# Reading the interface between a minibinder and an OmpH-like domain

The target is an outer membrane protein, an OmpH-like domain protein, from an unclassified Veillonella.

Target sequence: MKSMWKRMATGAMMVCALGLVAGCGSSEKVGVVNTEKLVQESQKAKDINKEMEAKQKEVTDRLAQVQGTQTEEQFQQTQLNAQQELQIYGQAKGKEFKAYVESNIQAVAKEKELTVVANDQAIVSGGIDITEDVLKKMNESASSGETSK

Starting 74-residue binder: MSINDDDRDELKELIKDIMKAMNKIFMKILKIFLFAPDDDDDDDEDEAEKEIAKLFSEMQQMQQIIFQLLKKLR

Computed backbone of the complex, before any changes:
């Protein structure tokens, strides 16, 4: 995984403003979002966490089923493979959540004609707080069960 | 000789508590994904990647504990 967080402090304003390029000479409208609140209060994050829990249970059940049929060496390798499987699954879910959040931020930014949206930790003061608007849109989308390709 | 009902209930509650702790760790991972910028640094000393790997390692340790506790319940 590339080190995206270093550029997110600088590039969050650029990434979250996708497709909202204002021409020269217009005033910039900056949105601010509390990403901690989006993680803690979104139904999507709760659903992904529930999926991760289910995957962990599935893997644990599989390990229990095969332990009695494998040598100690074979079972150690199966446990290592299971750990890698869980990490790959969790990373895919993290990327899914990021894309979902960014899509909803972009939708709210378009509705409010914002030039850029920044994480509230990157902004000392000012900006238009869109956290509740984004959270509302995210929770409406999650309840519909919408899945992306 | 098997574990009694009170001990079995205590093990189930411990497993639940460990699962809650794992869920909290995974929520921290989701938060880091939101903050993670794209970085082309070849040295790749990415603090976000190191933190995500550390948090997955902690979840892995908790998963091993849960597996051992589940064996006692069988």
């Amino acid at each position: 995984m590339k080190s995206m967080w270093k550029r997110m402090a600088t590039g969050a304003m650029m990434v979250c403003a996708l497709g909202l390029v204002a021409g020269c000479g217009s005033s910039e409208k900056v949105g601010v979002v509390n990403t901690e609140k989006l993680v803690q209060e979104s139904q999507k994050a709760k659903d992904i966490n529930k999926e991760m829990e289910a995957k962990q249970k599935e893997v644990t059940d599989r390990l229990a089923q095969v332990q009695g049929t494998q040598t100690e060496e074979q079972f150690q390798q199966t446990q290592l493979n299971a750990q890698q499987e869980l990490q790959i699954y969790g990373q895919a879910k993290g990327k899914e959540f990021k894309a979902y959040v960014e899509s909803n931020i972009q939708a709210v930014a378009k509705e409010k004609e914002l030039t850029v949206v920044a994480n509230d930790q990157a902004i000392v003061s000012g900006g238009i707080d869109i956290t509740e608007d984004v959270l509302k849109k995210m929770n409406e989308s999650a309840s519909s069960g919408e899945t992306s390709k | 000789m098997s574990i009694n009902d009170d001990d079995r209930d205590e093990l189930k509650e411990l497993i639940k508590d460990i699962m809650k702790a794992m869920n909290k760790i995974f929520m921290k991972i989701l938060k880091i994904f939101l903050f993670a910028p794209d970085d082309d640094d070849d040295d790749d000393e990415d603090e976000a990647e190191k933190e995500i790997a550390k948090l997955f390692s902690e979840m892995q340790q908790m998963q091993q504990i849960i597996f051992q506790l589940l064996k006692k319940l069988r």

Every structure and binding outcome here was predicted, and nothing was measured.

## Mutant 1: F26M+Q64T

In the starting design, the first running best, binder Phe26 packed against target Ile48, Asn49, Met52 and Gly90, while Gln64 grazed target Gln83. The pair was computed to be neutral and was not kept. Met26 retained only target Met52, but Thr64 hydrogen-bonded to target Gln83, so polar gains may have offset lost packing.

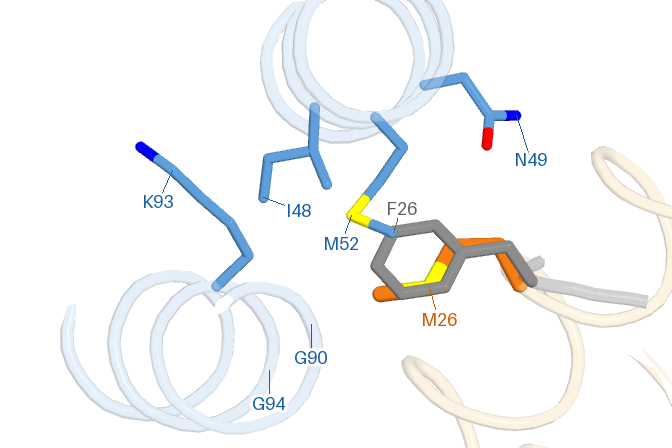
F26M beside target Ile48, Asn49, Met52 and Gly90, with the old side chain gray, the new one orange and target residues blue. Only one of the repeated predictions is pictured each time, with dashes for its possible hydrogen bonds; the text goes by what most predictions agree on, which may be fewer bonds.

## Mutant 2: D38Q+D39S

Neither of these binder loop aspartates had a steady target contact. Replacing them was computed to be unfavorable. Gln38 only brushed target Lys98, and Ser39 found no partner. Removing negative charge near that lysine may have weakened a longer-range attraction.

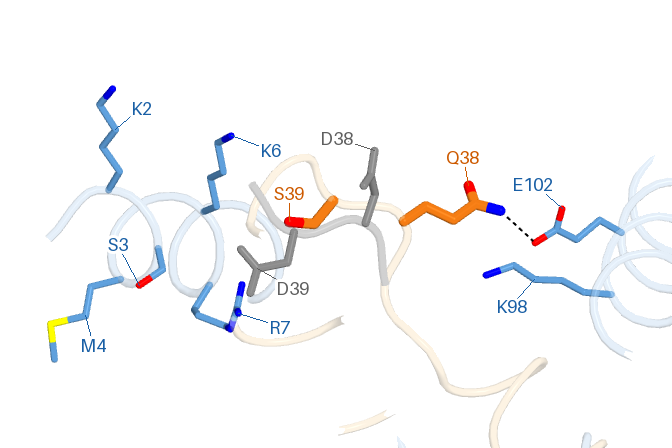
D38Q+D39S with target residues including Lys6, Arg7, Lys98 and Glu102.

## Mutant 3: N23K+F26L

In the binder's first helix, Asn23 lay against target Asn49, which Phe26 also touched along with target Ile48, Met52 and Gly90. This mutant was computed to be strongly unfavorable. Lys23 hardly reached target Glu53, Leu26 kept only target Met52, and the binder shifted, losing contacts at positions 19, 22 and 56. Weakening two neighboring supports together may have unseated the helix.

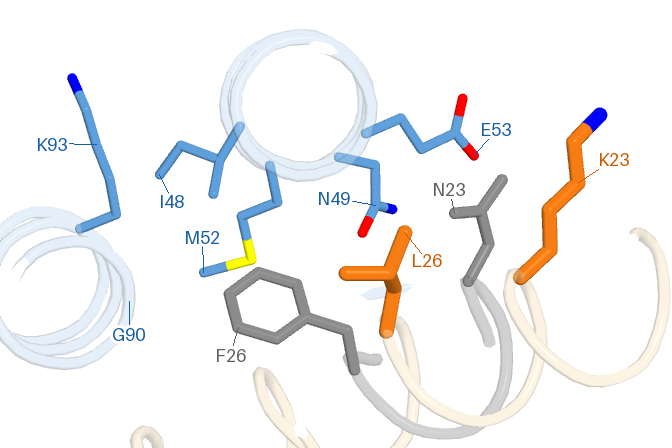
N23K+F26L near target Ile48, Asn49, Met52 and Glu53.

## Mutant 4: D41E+Q60M

Binder Asp41 had no lasting contact from the loop, while Gln60, in the second helix, rested on target Gln83. The combination was computed to be unfavorable. Glu41 stayed free and Met60 added target Leu86, but the binder moved and its Leu30 traded target Ile48 for Val39. The displacement may have cost more than the added packing supplied.

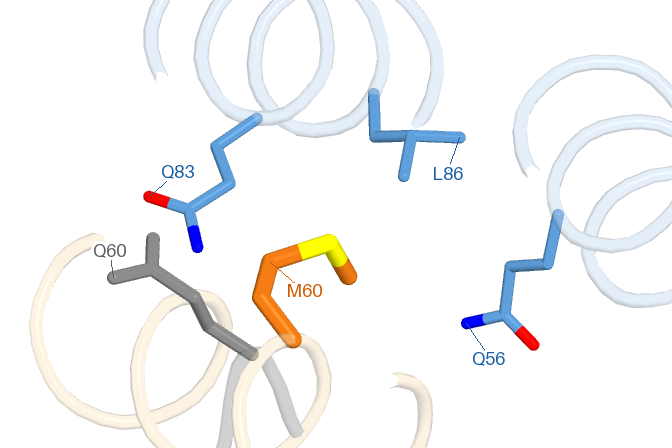
Q60M beside target Gln56, Gln83 and Leu86.

## Mutant 5: L34D+D44F

Binder Leu34 sat among target Thr35, Phe97, Lys98 and Val101, whereas Asp44 had no steady partner. The computed effect was strongly unfavorable, and no reliable binding arrangement emerged. Asp34 was the likelier cause, since burying a carboxylate against nonpolar side chains strips away its water without compensation.

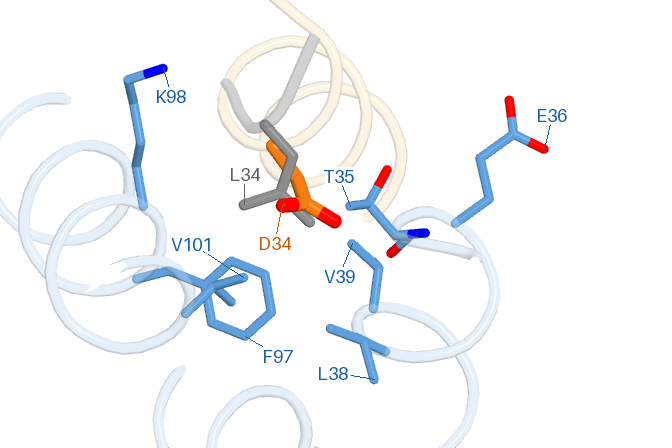
L34D with target Thr35, Phe97, Lys98 and Val101.

## Mutant 6: L70K+K71V

Near the end of the binder's second helix, Leu70 skimmed target Thr60 and Lys71 skimmed target Gln67. These mutations were computed to be favorable, and the mutant became the running best. Lys70 packed on target Thr60 and formed a salt bridge with target Asp61, despite the like charge of target Lys57 nearby. Val71 remained marginal, making the bridge the more plausible source of the gain.

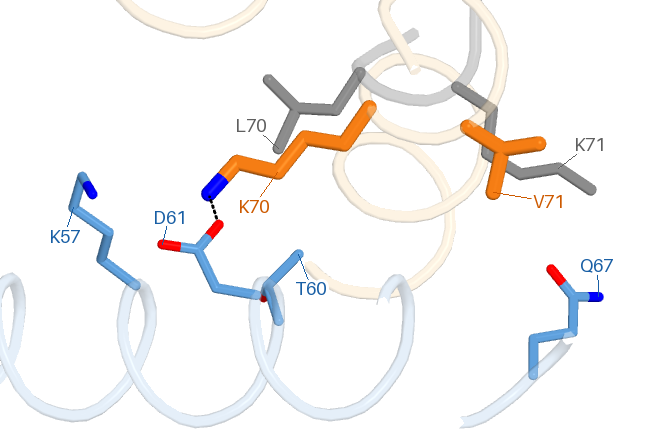
L70K+K71V with target Lys57, Thr60, Asp61 and Gln67.

## Mutant 7: F26I+L34M

Binder Phe26 covered target Ile48, Asn49, Met52 and Gly90, and Leu34 met target Phe97, Lys98 and Val101. Changing both was computed to be strongly unfavorable. Met34 kept those partners and added target Thr35, but Ile26 lost target Ile48 and Gly90, and the binder shifted much as in mutant 3. Branched aliphatic residues may fit position 26 worse than a flat ring or flexible methionine, though neither was tested alone.

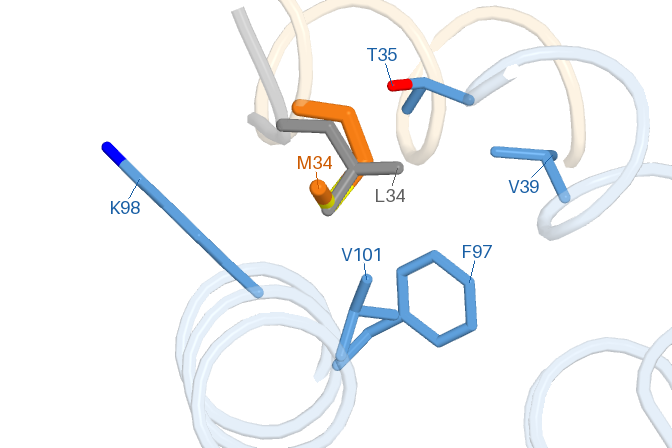
L34M among target Thr35, Val39, Phe97, Lys98 and Val101.

## Mutant 8: F26Y+E47I

Binder Phe26 occupied the same patch around target Met52, and Glu47, in the second helix, touched target Ser3. The result was computed to be neutral, so the running best stood. Although the binder shifted and Ile47 lost contact, Tyr26 kept target Ile48, Met52 and Gly90 and hydrogen-bonded to the backbone of target Gly90 and Gly94. Retaining the ring probably preserved the fit.

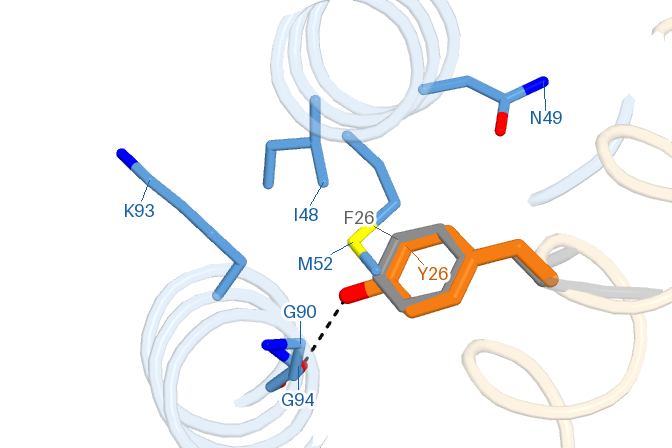
F26Y beside target Ile48, Met52, Gly90 and Gly94.

## Mutant 9: L34K+Q63L

Binder Leu34 packed against target Phe97, Lys98 and Val101, while Gln63 hydrogen-bonded to target Thr60 and touched target Leu86. Together the mutations were computed to be strongly unfavorable, leaving no dependable model of the complex. Both charges had now accompanied this result at position 34, suggesting that the site needed a nonpolar residue.

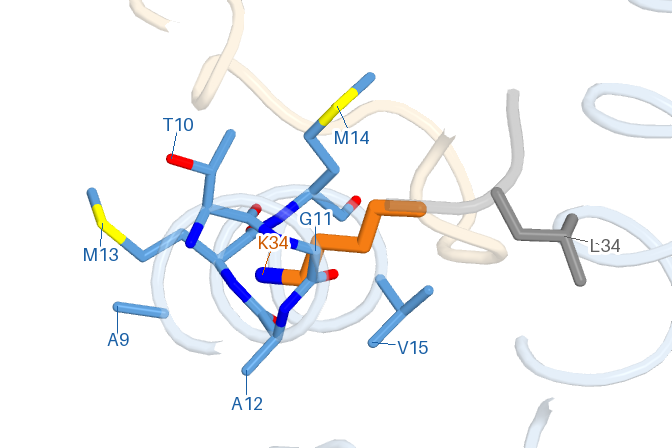
L34K, with the mutant laid onto the earlier design's pose and target Ala9 through Val15 drawn.

## Mutant 10: L34V+F35N

At the end of the binder's first helix, Leu34 contacted target Phe97, Lys98 and Val101, and Phe35 leaned on target Thr35. Computed to be favorable, this pair joined L70K+K71V in the running best. Val34 packed against target Thr35, Val39, Phe97 and Val101, and Asn35 hydrogen-bonded to target Thr35 and Asn119. A compact hydrophobe beside a polar amide apparently suited this mixed surface, even though the binder's Lys70 lost its salt bridge.

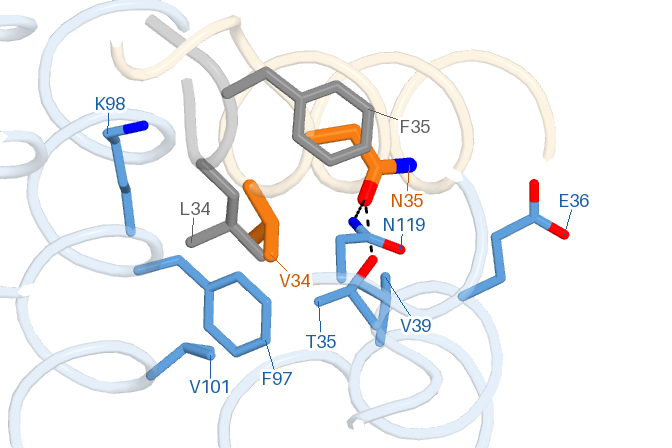
L34V+F35N with target Thr35, Val39, Phe97, Val101 and Asn119.

## Mutant 11: D44K+E45H

Binder Asp44 and Glu45, early in the second helix, had no steady target partners. Their replacement was computed to be neutral and was not retained. Lys44 and His45 found none either, which probably explains why charge mattered little here.

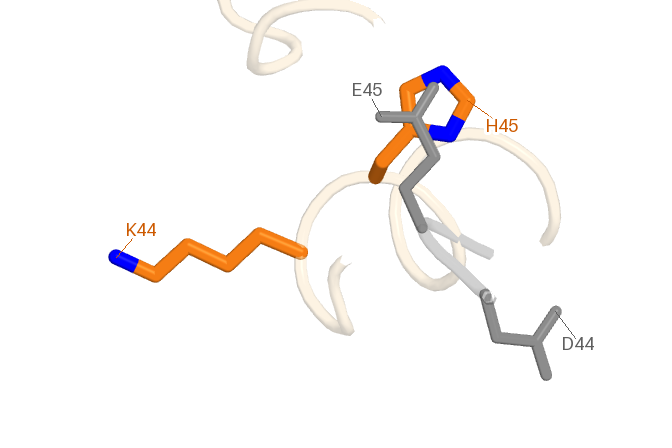
D44K+E45H, with the old binder laid onto the new pose and no target residue close enough to draw.

## Mutant 12: D43L+D44S

Binder Asp43, like Asp44, stood clear of the target. The computed outcome was essentially unchanged, as was the running best. Leu43 and Ser44 also stayed unengaged, consistent with a tolerant stretch outside the interface.

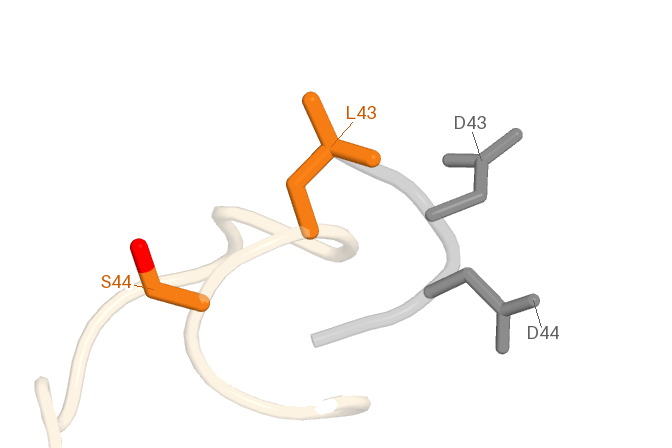
D43L+D44S, with the old binder laid onto the new pose and no target residue within drawing range.

## Mutant 13: M19Y+F33Y

Binder Met19 touched target Glu53. Phe33 packed on target Gln91, Gly94 and Lys95 and made a backbone hydrogen bond with target Lys98. The two tyrosines were computed to be favorable and entered the running best. Tyr19 spanned target Glu53 and Lys57, while Tyr33 kept only target Gly94 and Lys95. Elsewhere, binder Lys70 regained its salt bridge, and Gln64 and Arg74 hydrogen-bonded to target Gln79 and the target Ala64 backbone, respectively. The gain may therefore reflect better overall seating.

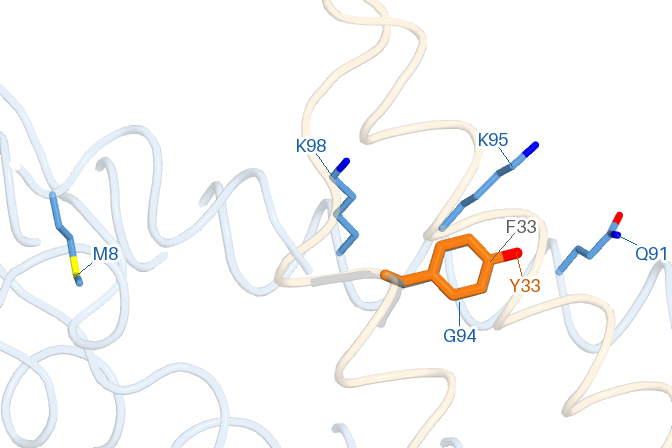
F33Y beside target Gln91, Gly94, Lys95 and Lys98.

## Mutant 14: Q63L+R74Q

Binder Gln63 rested on target Leu86, and the terminal Arg74 hydrogen-bonded to the backbone of target Ala64. This mutant was computed to be neutral and was set aside. Leu63 packed on target Gln56, Thr60 and Leu86, perhaps balancing the bond that Gln74 gave up. Tolerance of Leu63 here pointed to L34K as the trouble in mutant 9.

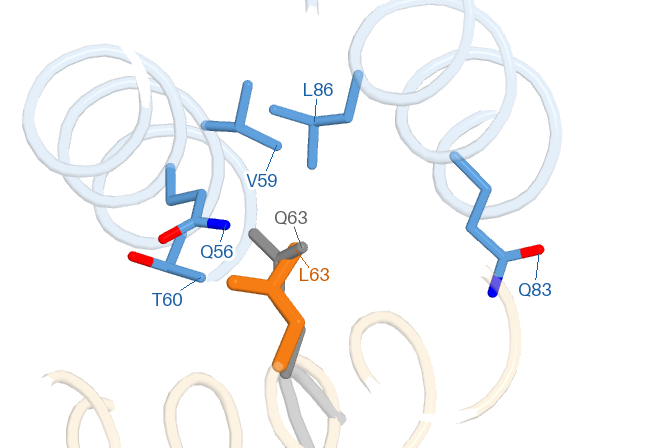
Q63L with target Gln56, Thr60 and Leu86.

## Mutant 15: K31L+Q64R

Binder Lys31 lay on target Val39 and Gln40, and Gln64 hydrogen-bonded to target Gln79. No clear difference was computed, so neither mutation was kept. Leu31 packed against target Thr35, Glu36 and Val39, while Arg64 lost the bond and only grazed target Gln83. The changes may have canceled.

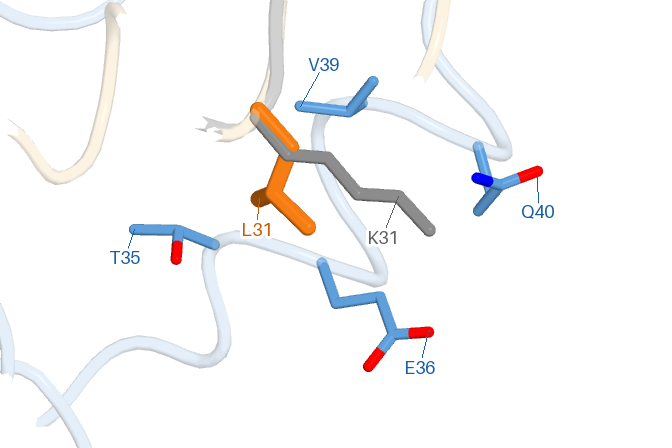
K31L near target Thr35, Glu36, Val39 and Gln40.

## Mutant 16: M22Y+D41Q

Binder Met22 packed on target Gln56, and Asp41 had no steady contact. The pair was computed to be neutral, leaving the running best in place. Tyr22 added target Met52 and Gln41 stayed free, but binder Gln64 lost its bond to target Gln79. Contacts seemed to be redistributed without a net gain.

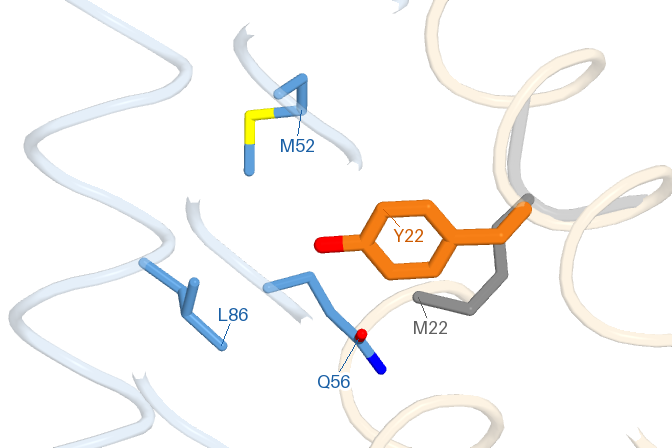
M22Y beside target Met52, Gln56 and Leu86.

## Mutant 17: E47K+Q60M

Binder Glu47 now lacked a steady partner, and Gln60 touched target Gln83. These mutations were computed to be neutral and were not adopted. Lys47 made no lasting contact, and Met60 again added target Leu86. That extra packing had brought no benefit in either mutant, and the contacts did not explain why only mutant 4 shifted.

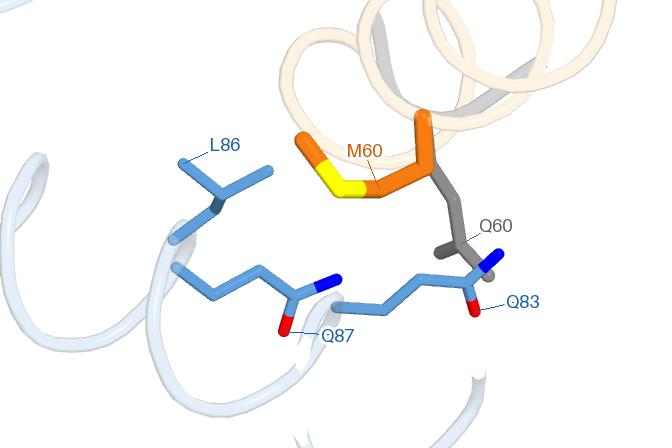
Q60M with target Gln83, Leu86 and Gln87.

## What the target wants from a binder

The best design was mutant 13, carrying M19Y+F33Y+L34V+F35N+L70K+K71V. It was computed to be far more favorable than the start, with a confidently modelled interface.

Final binder: MSINDDDRDELKELIKDIYKAMNKIFMKILKIYVNAPDDDDDDDEDEAEKEIAKLFSEMQQMQQIIFQLKVKLR

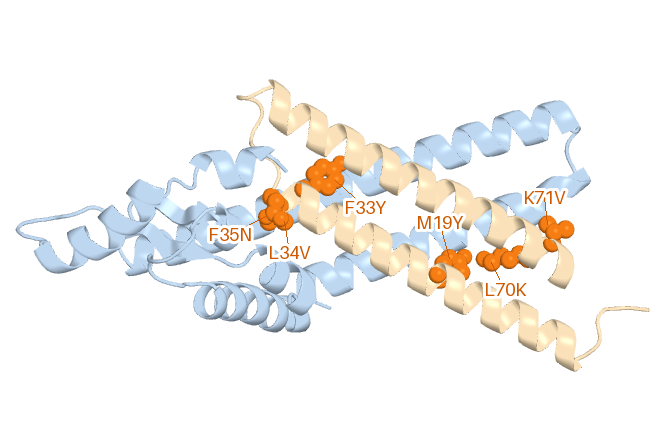
The final complex, with the target pale blue, the binder pale orange and side chains that differ from the start as orange spheres.

The predictions favored a hydrophobic face on the binder's first helix: an aromatic ring at 26 against target Ile48, Met52 and Gly90, Leu30 alongside, and a compact nonpolar residue at 34 against target Phe97 and Val101. Phe56, Met59 and Phe67 supplied packing from the second helix but were never varied.

Around this core, the predictions favored tyrosines at binder positions 19 and 33, asparagine at 35 for target Thr35 and Asn119, an acidic residue at 38 for target Lys98, and lysine at 70 for target Asp61. Because mutations came in pairs, each individual preference remained an inference.

Binder positions 43 to 45 and 47 were broadly tolerant, and extra packing at 22, 31, 60 or 63 brought no clear predicted gain. The changes to avoid, by these predictions, were a charge at 34, leucine or isoleucine at 26, and removal of the aspartate pair at 38 and 39.